Designing a minibinder for a TonB-dependent receptor plug protein

An aspartate on a target helix marks this site, forming salt bridges with a cluster of binder arginines. The target is a TonB-dependent receptor plug domain-containing protein from a Marinimicrobia bacterium, and the design is a 90-residue minibinder. All structures and binding effects here are computed, not measured.

Target sequence: MKTKLILLIGIFLFSSCTSNGAERKQMKPRNFISEEEIQEFDTAQSAMDVVELARPAWLRAKGLVISVYLNGIHLGGEEQLDNVSVYSIKELRFLTPSEATTLYGTGAGFGGTIDIKSH

Starting binder sequence: SPSIEEAKKLALERLTRDMYEGLKLGVFTAEQGLKAAIALLLKLDIFEENGLEAFEKSFDEEYPEDDAGRFIKRRLQRQKKFVVDYVRNN

Co-folded model of the target and the binder:
């Protein structure tokens, strides 16, 4: 009786720890990077670093142009991510071309849009 | 010169930190990260032996277009810019 109880308790504890870790990862939306998540990256110096570390898929545009906005202002292509300091960023979002058109009008690139809000 | 030696040390430390973080996130293998560090060492030797223009040209190599290749390329390019700027300002 005691041996089976100890094994059941052990299995339960391992399952709980694993589930908790998995739940945290599942709560990170694919198209959004929060201020809290940005703080997890020790080597990040720019928005580009944050995107590469957190959401590299945003940069796989298949040769299409990715637009970058900062506080509603169109900065240009993906290279502009290097010009936004990690310390100024509150959050980042990835927008489809249609979402970006709805929000900012025409001019967004067909590779999608990285939308940056600063502090 | 002392400024070149300092730039080499700082560039290697910065790249190593970047590679370690990429390894933790599973972007690339330990072998790929080590190869990137060795590549920077070799390019820094080119700078010392053949000067700035040869150093800059040594980064014109191709990288895979997957996540690992893009990450490594950008971080090596960052150290190129850092070394050039450091030497010019010191």
């Amino acid at each position: 009786m005691k041996t089976k109880l100890i094994l059941l308790i052990g299995i339960f504890l391992f399952s709980s720890c694993t589930s908790n870790g998995a739940e945290r990862k599942q709560m990170k939306p694919r198209n959004f990077i929060s201020e809290e998540e940005i703080q997890e990256f020790d080597t990040a110096q720019s928005a580009m670093d944050v995107v590469e570390l957190a959401r590299p898929a945003w940069l796989r545009a298949k040769g299409l142009v990715i637009s970058v906005y900062l506080n509603g202002i169109h900065l240009g292509g993906e290279e502009q991510l290097d010009n936004v300091s990690v310390y100024s960023i509150k959050e980042l979002r990835f927008l489809t071309p249609s979402e970006a058109t709805t929000l900012y009008g025409t001019g967004a690139g067909f590779g999608g849009t990285i939308d940056i809000k600063s502090h | 010169s002392p400024s070149i030696e300092e730039a080499k040390k700082l560039a290697l430390e910065r790249l190593t930190r970047d590679m370690y973080e990429g390894l933790k996130l599973g972007v690339f293998t330990a072998e790929q990260g080590l190869k990137a560090a060795i590549a920077l060492l070799l390019k820094l030797d080119i700078f010392e032996e053949n000067g700035l223009e040869a150093f800059e040209k040594s980064f014109d190599e191709e990288y895979p277009e997957d996540d690992a290749g893009r990450f490594i390329k950008r971080r090596l390019q960052r150290q190129k810019k850092f070394v050039v700027d450091y030497v010019r300002n010191n």

Each trial changes the current lead, the best binder so far. Target residues are labelled as such; all others belong to the binder.

1. Problem: Asp67, on helix 4, rests against target Pro56 and forms a salt bridge with target Arg60. Does Asp67Glu leave predicted binding better or worse than the starting design's?

Solution: Worse. No reliable binding pose emerges. The charge is preserved, so the shorter reach of aspartate may matter.

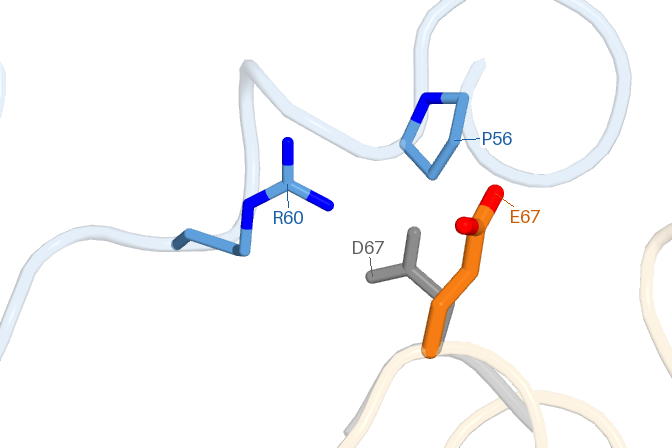
Asp67Glu overlaid near target Pro56 and Arg60, with the old side chain gray, the new one orange and target residues blue. Each close-up shows one of several predicted models, with close polar atoms joined by dashes; the text follows the consensus of the predictions, so the two can differ.

2. Problem: Glu21Ser comes with Arg74Ile. Glu21, on helix 1, hydrogen-bonds to the target loop at Asp42 and Thr43; Arg74, on helix 4, pairs with target Asp49, Glu52 and Asp82. True or false: these changes would favor predicted binding?

Solution: False; they would disfavor it. The pose is uncertain. Serine probably reaches the loop poorly and isoleucine cannot form salt bridges, but their effects are not separated.

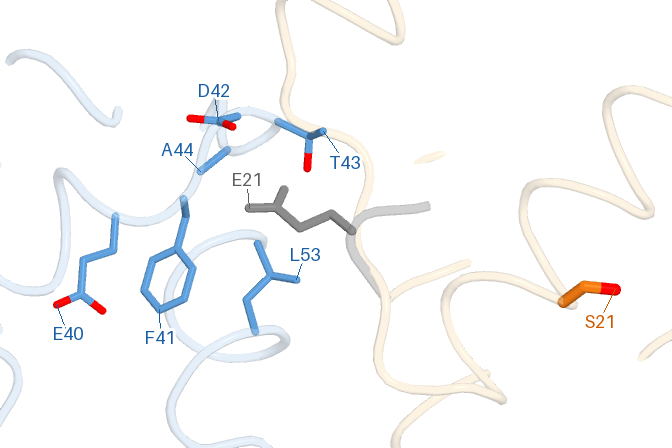
Glu21Ser overlaid near target Phe41, Asp42, Thr43 and Leu53.

3. Problem: Phe71, on helix 4, lies against target Leu53. If we make Phe71Val, do we lose predicted affinity?

Solution: Yes, it falls. The binder cannot be placed with confidence. Valine is hydrophobic too, but may be too small to cover the leucine.

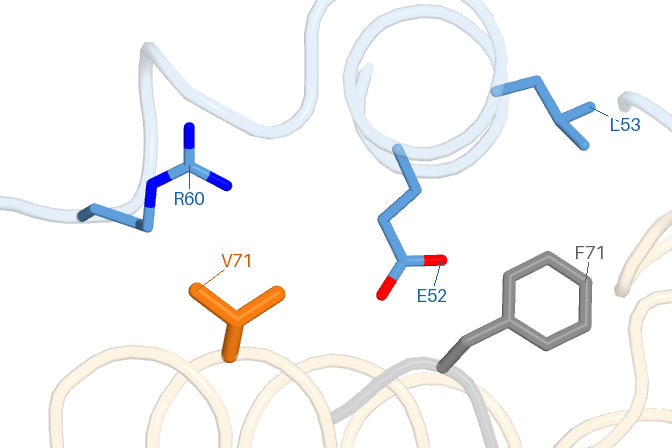
Phe71Val overlaid near target Glu52, Leu53 and Arg60.

4. Problem: Arg78, on helix 4, forms a salt bridge with target Asp49. Does Arg78Val make modelled binding better or worse?

Solution: Worse, so the starting design remains the current lead. No dependable pose appears, and losing the charge opposite the aspartate is the likely cost.

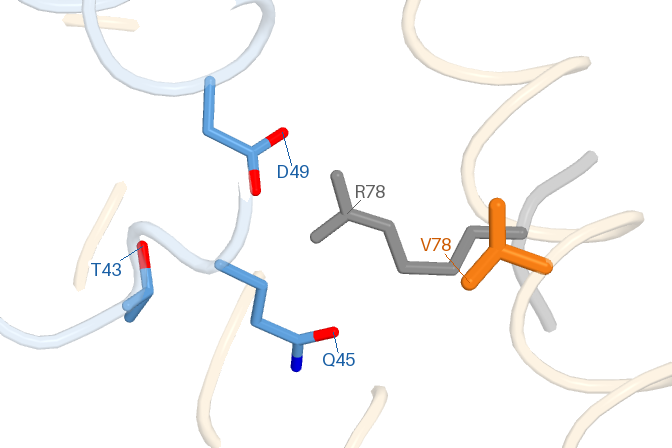
Arg78Val overlaid near target Thr43, Gln45 and Asp49.

5. Problem: Tyr20, on helix 1, has no consistent contact with the target. True or false: Tyr20Gln would favor predicted binding?

Solution: True, by a large margin, and this variant becomes the current lead. Gln20 has no consistent contact either, so its contacts do not explain the gain. Possibly the bulky ring hinders a close approach.

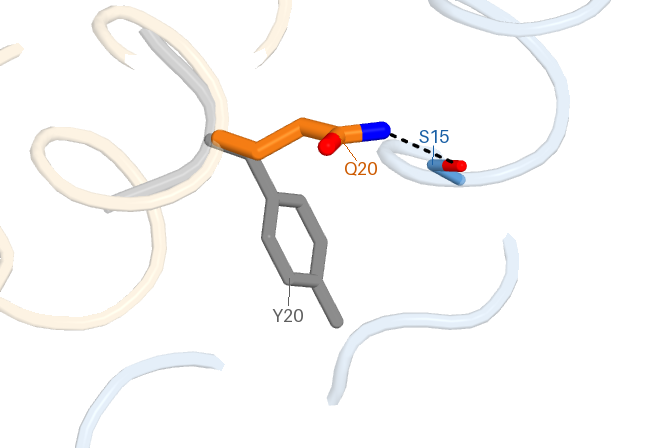
Tyr20Gln overlaid near target Ser15.

6. Problem: Leu23, on helix 1, also lacks a regular target partner. If we make Leu23Val, do we lose predicted affinity?

Solution: No, we gain it, and the change is kept. Val23 grazes target Ser16, while Gln20, Leu34 and Ala37 gain packing against target Ile11, Ile9 and Leu8, respectively. The smaller side chain may let this hydrophobic target helix settle closer.

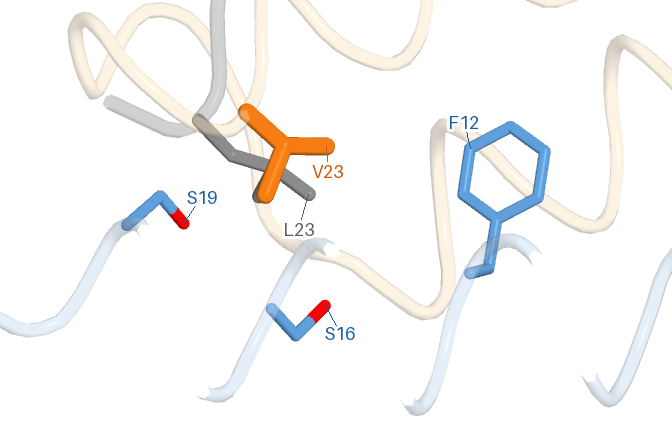
Leu23Val beside target Phe12, Ser16 and Ser19.

7. Problem: Leu34Phe comes with Asp67Trp. Leu34, on helix 2, nestles against target Leu8, Ile9 and Phe12; Asp67 meets target Pro56 and Arg60. Is predicted binding better or worse than the current lead's?

Solution: Far worse. No convincing pose is found. Crowding by the rings, loss of the salt bridge or both could be responsible.

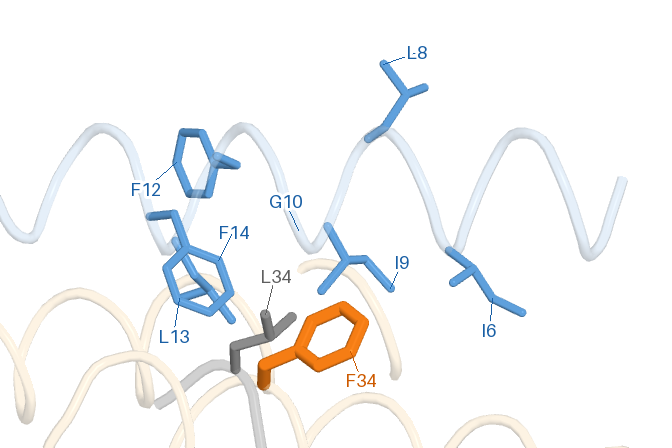
Leu34Phe beside target Leu8, Ile9 and Phe12.

8. Problem: Gln20Thr comes with Arg70Trp. Gln20 now touches target Ile11 and Phe12 and hydrogen-bonds to target Ser15. Arg70, on helix 4, lies along target Glu52 and Leu59 and pairs with target Glu78. True or false: these changes would favor modelled binding?

Solution: False; they would strongly disfavor it. Thr20 only brushes the target, and Trp70 retains just target Glu52. The pose shifts, bringing Leu12 and Thr16 onto target Ile9 and taking Met19 and Leu34 off target Phe12. Lost polar bonds at either changed position may contribute.

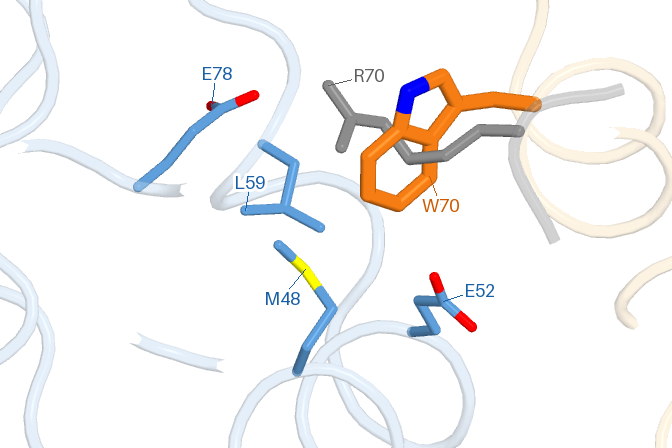
Arg70Trp beside target Glu52, Leu59 and Glu78.

9. Problem: Met19, on helix 1, leans on target Phe12. If we make Met19Ser, do we lose predicted affinity?

Solution: No, it stays about the same, though the change is not kept. Ser19 loses the contact and the pose shifts. Some packing on the hydrophobic target helix disappears, while Asp18 reaches target Thr43 and Val27 reaches target Leu53, perhaps compensating.

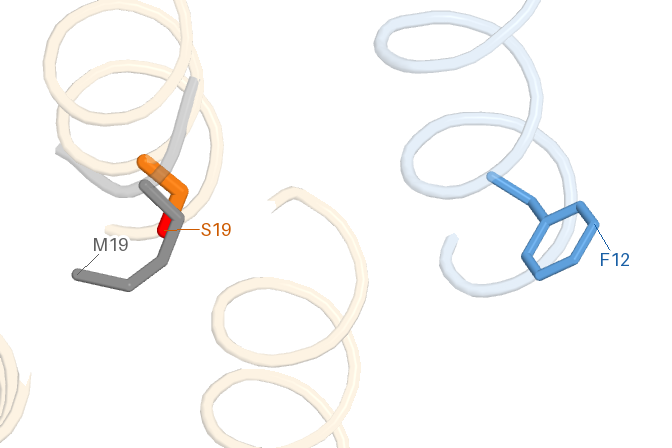
Met19Ser beside target Phe12.

10. Problem: Arg70 contacts target Glu52, Leu59 and Glu78. Does Arg70His leave computed binding better or worse?

Solution: Far worse. His70 touches and hydrogen-bonds to target Glu52 but misses the other partners, and some packing on the hydrophobic target helix is lost. As with tryptophan, the ring probably cannot replace arginine's reach and charge.

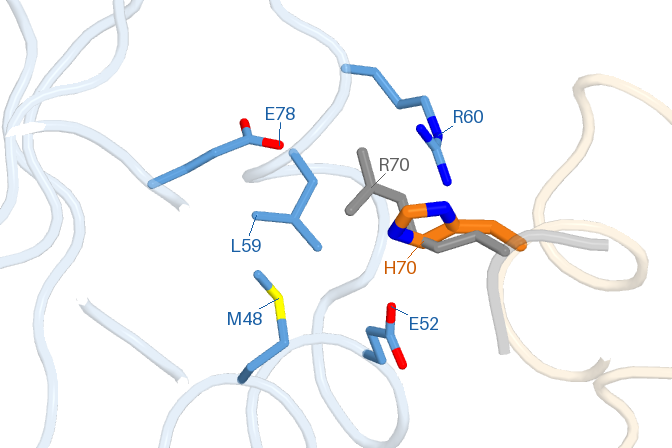
Arg70His beside target Glu52, Leu59 and Glu78.

11. Problem: Arg75Asn comes with Arg78Lys. Both helix 4 arginines form salt bridges with target Asp49; Arg75 also hydrogen-bonds to target Thr43, and Arg78 touches target Gln45. True or false: these changes would favor predicted binding?

Solution: False; they would greatly disfavor it. The pose is unresolved. Asparagine removes a charge and lysine lacks arginine's broad hydrogen-bonding tip, so either could loosen the hold on the aspartate.

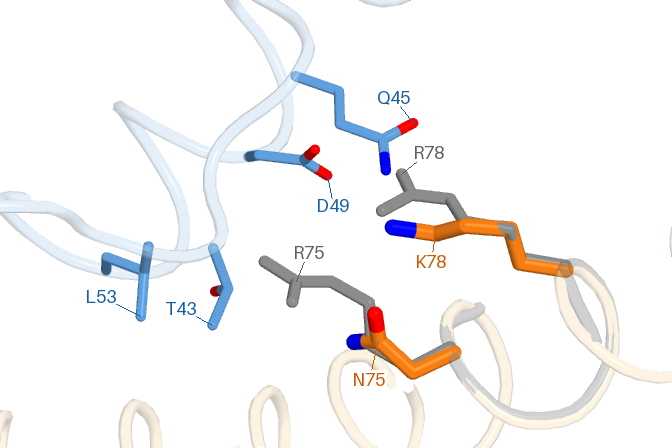
Arg75Asn and Arg78Lys overlaid near target Thr43, Gln45 and Asp49.

12. Problem: Phe71 still covers target Leu53. If we make Phe71Arg, do we lose predicted affinity?

Solution: Yes, it falls sharply. There is no trustworthy pose. Together with the valine result, this suggests the position needs both bulk and hydrophobic character.

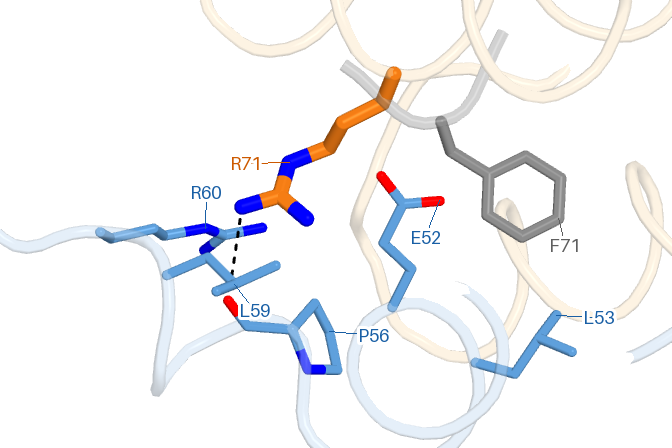
Phe71Arg beside target Glu52, Leu53 and Pro56.

13. Problem: Gln20Met comes with Asp67Tyr. Gln20 contacts target Ile11, Phe12 and Ser15, while Asp67 pairs with target Arg60. Is modelled binding better or worse?

Solution: Far worse. The binder has no reliable placement. Methionine gives up a hydrogen-bonding amide and tyrosine a negative charge; either loss may matter.

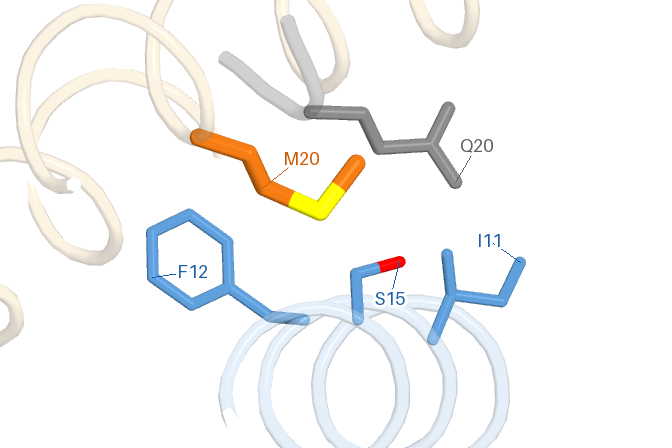
Gln20Met beside target Ile11, Phe12 and Ser15.

14. Problem: Gly33, on helix 2, just grazes target Phe12. True or false: Gly33Ser would favor predicted binding?

Solution: False; it would strongly disfavor it. Ser33 presses against target Phe12, but Ala37 loses that ring, Leu34 loses target Leu8 and Gln20 loses target Ile11. Even a small side chain seems to disturb the surrounding fit.

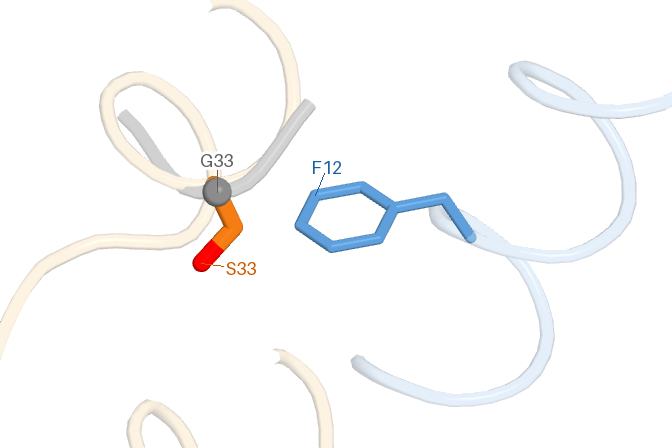
Gly33Ser beside target Phe12.

15. Problem: Gly33 lies at the edge of contact with target Phe12. If we make Gly33Arg, do we lose computed affinity?

Solution: Yes, a great deal. Arg33 finds no steady partner, and Met19 and Gln20 lose target Phe12, although Arg75 gains a salt bridge to target Glu52. Both replacements suggest that glycine leaves room the target helix needs.

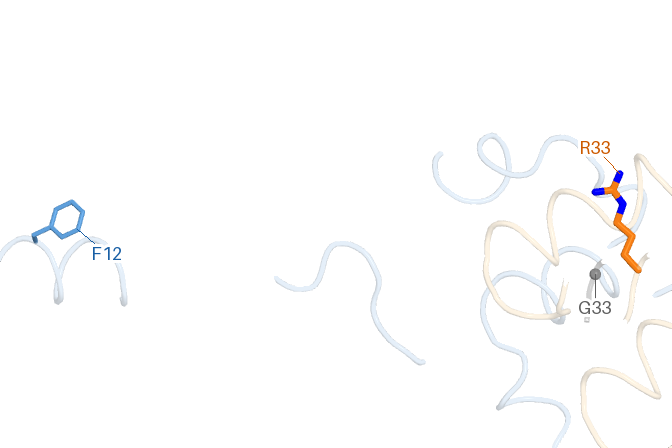
Gly33Arg beside target Phe12.

16. Problem: Arg14, on helix 1, makes no persistent target contact. Does Arg14Glu leave predicted binding better or worse?

Solution: Far worse. Glu14 brushes target Gln45 and Lys24 gains a salt bridge to target Asp42, but Arg75 and Arg78 lose packing on target Asp49 and Gln45, respectively. The reversed charge may be unfavorable near this acidic surface.

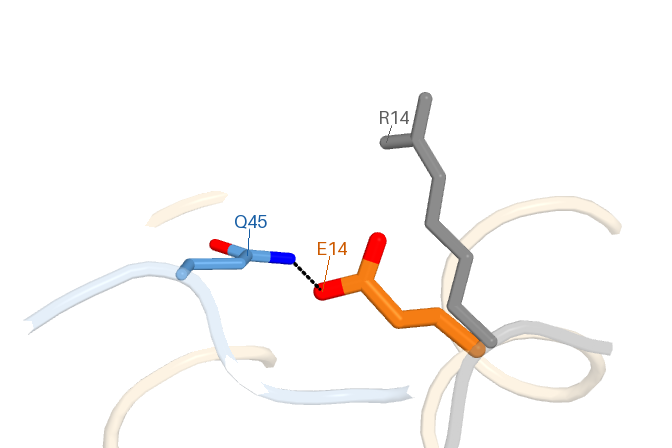
Arg14Glu beside target Gln45.

17. Problem: Leu34Tyr comes with Arg70Lys. Leu34 contacts target Leu8, Ile9 and Phe12; Arg70 contacts target Glu52, Leu59 and Glu78. True or false: these changes would favor modelled binding?

Solution: False; they would heavily disfavor it. Tyr34 keeps only target Ile9, while Lys70 skims target Glu52 and Leu59 without the salt bridge. Both seem to fit less closely, and neither can be singled out.

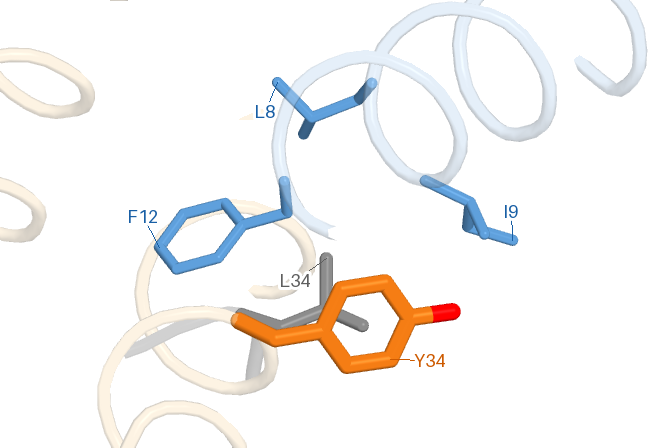
Leu34Tyr beside target Leu8, Ile9 and Phe12.

18. Problem: Met19Leu comes with Leu25Tyr, both on helix 1. Met19 touches target Phe12, and Leu25 touches target Phe41 and Leu53. If we make these changes, do we lose predicted affinity?

Solution: No, we gain it, and both are kept. Leu19 retains target Phe12. Tyr25 lies against target Arg24 and Phe41, hydrogen-bonds to target Arg24 and the backbone of target Glu40, and bonds through its own backbone to target Lys25. Elsewhere, Arg75 trades its hydrogen bond to target Thr43 for a salt bridge to target Glu52, and some packing on target Met1 and Leu8 is lost. Tyrosine's added hydrogen bonds plausibly help, but neither change is tested alone.

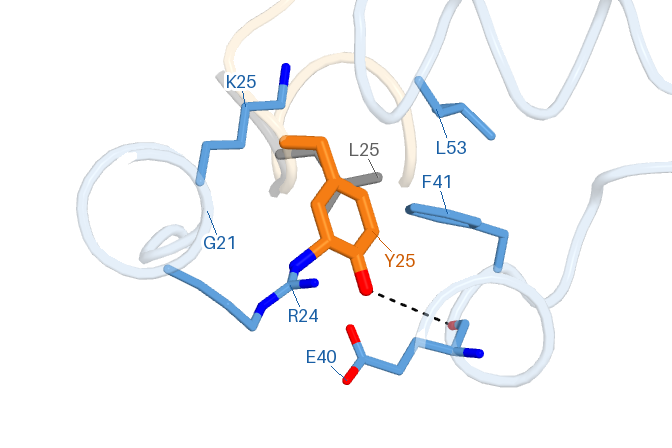
Leu25Tyr beside target Arg24, Lys25, Glu40 and Phe41.

The best design overall comes from trial 18 and carries Met19Leu, Tyr20Gln, Leu23Val and Leu25Tyr. It is predicted to bind far better than the start, and its interface is modelled with confidence.

Final binder sequence: SPSIEEAKKLALERLTRDLQEGVKYGVFTAEQGLKAAIALLLKLDIFEENGLEAFEKSFDEEYPEDDAGRFIKRRLQRQKKFVVDYVRNN

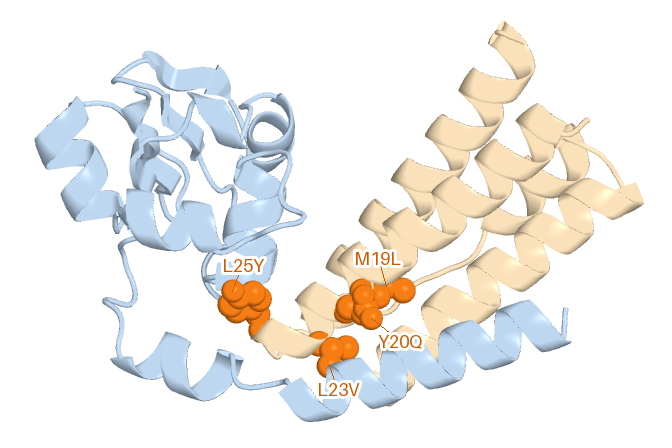
The whole final complex, with the target pale blue, the binder pale orange and side chains that differ from the start as orange spheres.

Against the target's charged patch, the predictions favor a complementary helix 4: arginines at 74, 75 and 78 around target Asp49, another at 70, a short acidic Asp67 facing target Arg60, and a large hydrophobic Phe71 on target Leu53. Single changes support positions 67, 70, 71 and 78; the evidence for 74 and 75 comes from pairs.

Along the hydrophobic target helix bearing Phe12, they favor modest size: glutamine at binder position 20, valine at 23 and glycine at 33. Paired changes also point to Leu34 there, and to the hydrogen-bonding Glu21 and Tyr25 beside the target loop around Phe41. Position 19 appears more tolerant.

The predictions argue against removing helix 4's interface charges, lengthening Asp67, shrinking or charging Phe71, reversing the charge of Arg14, putting tyrosine at 20 or adding a side chain at 33.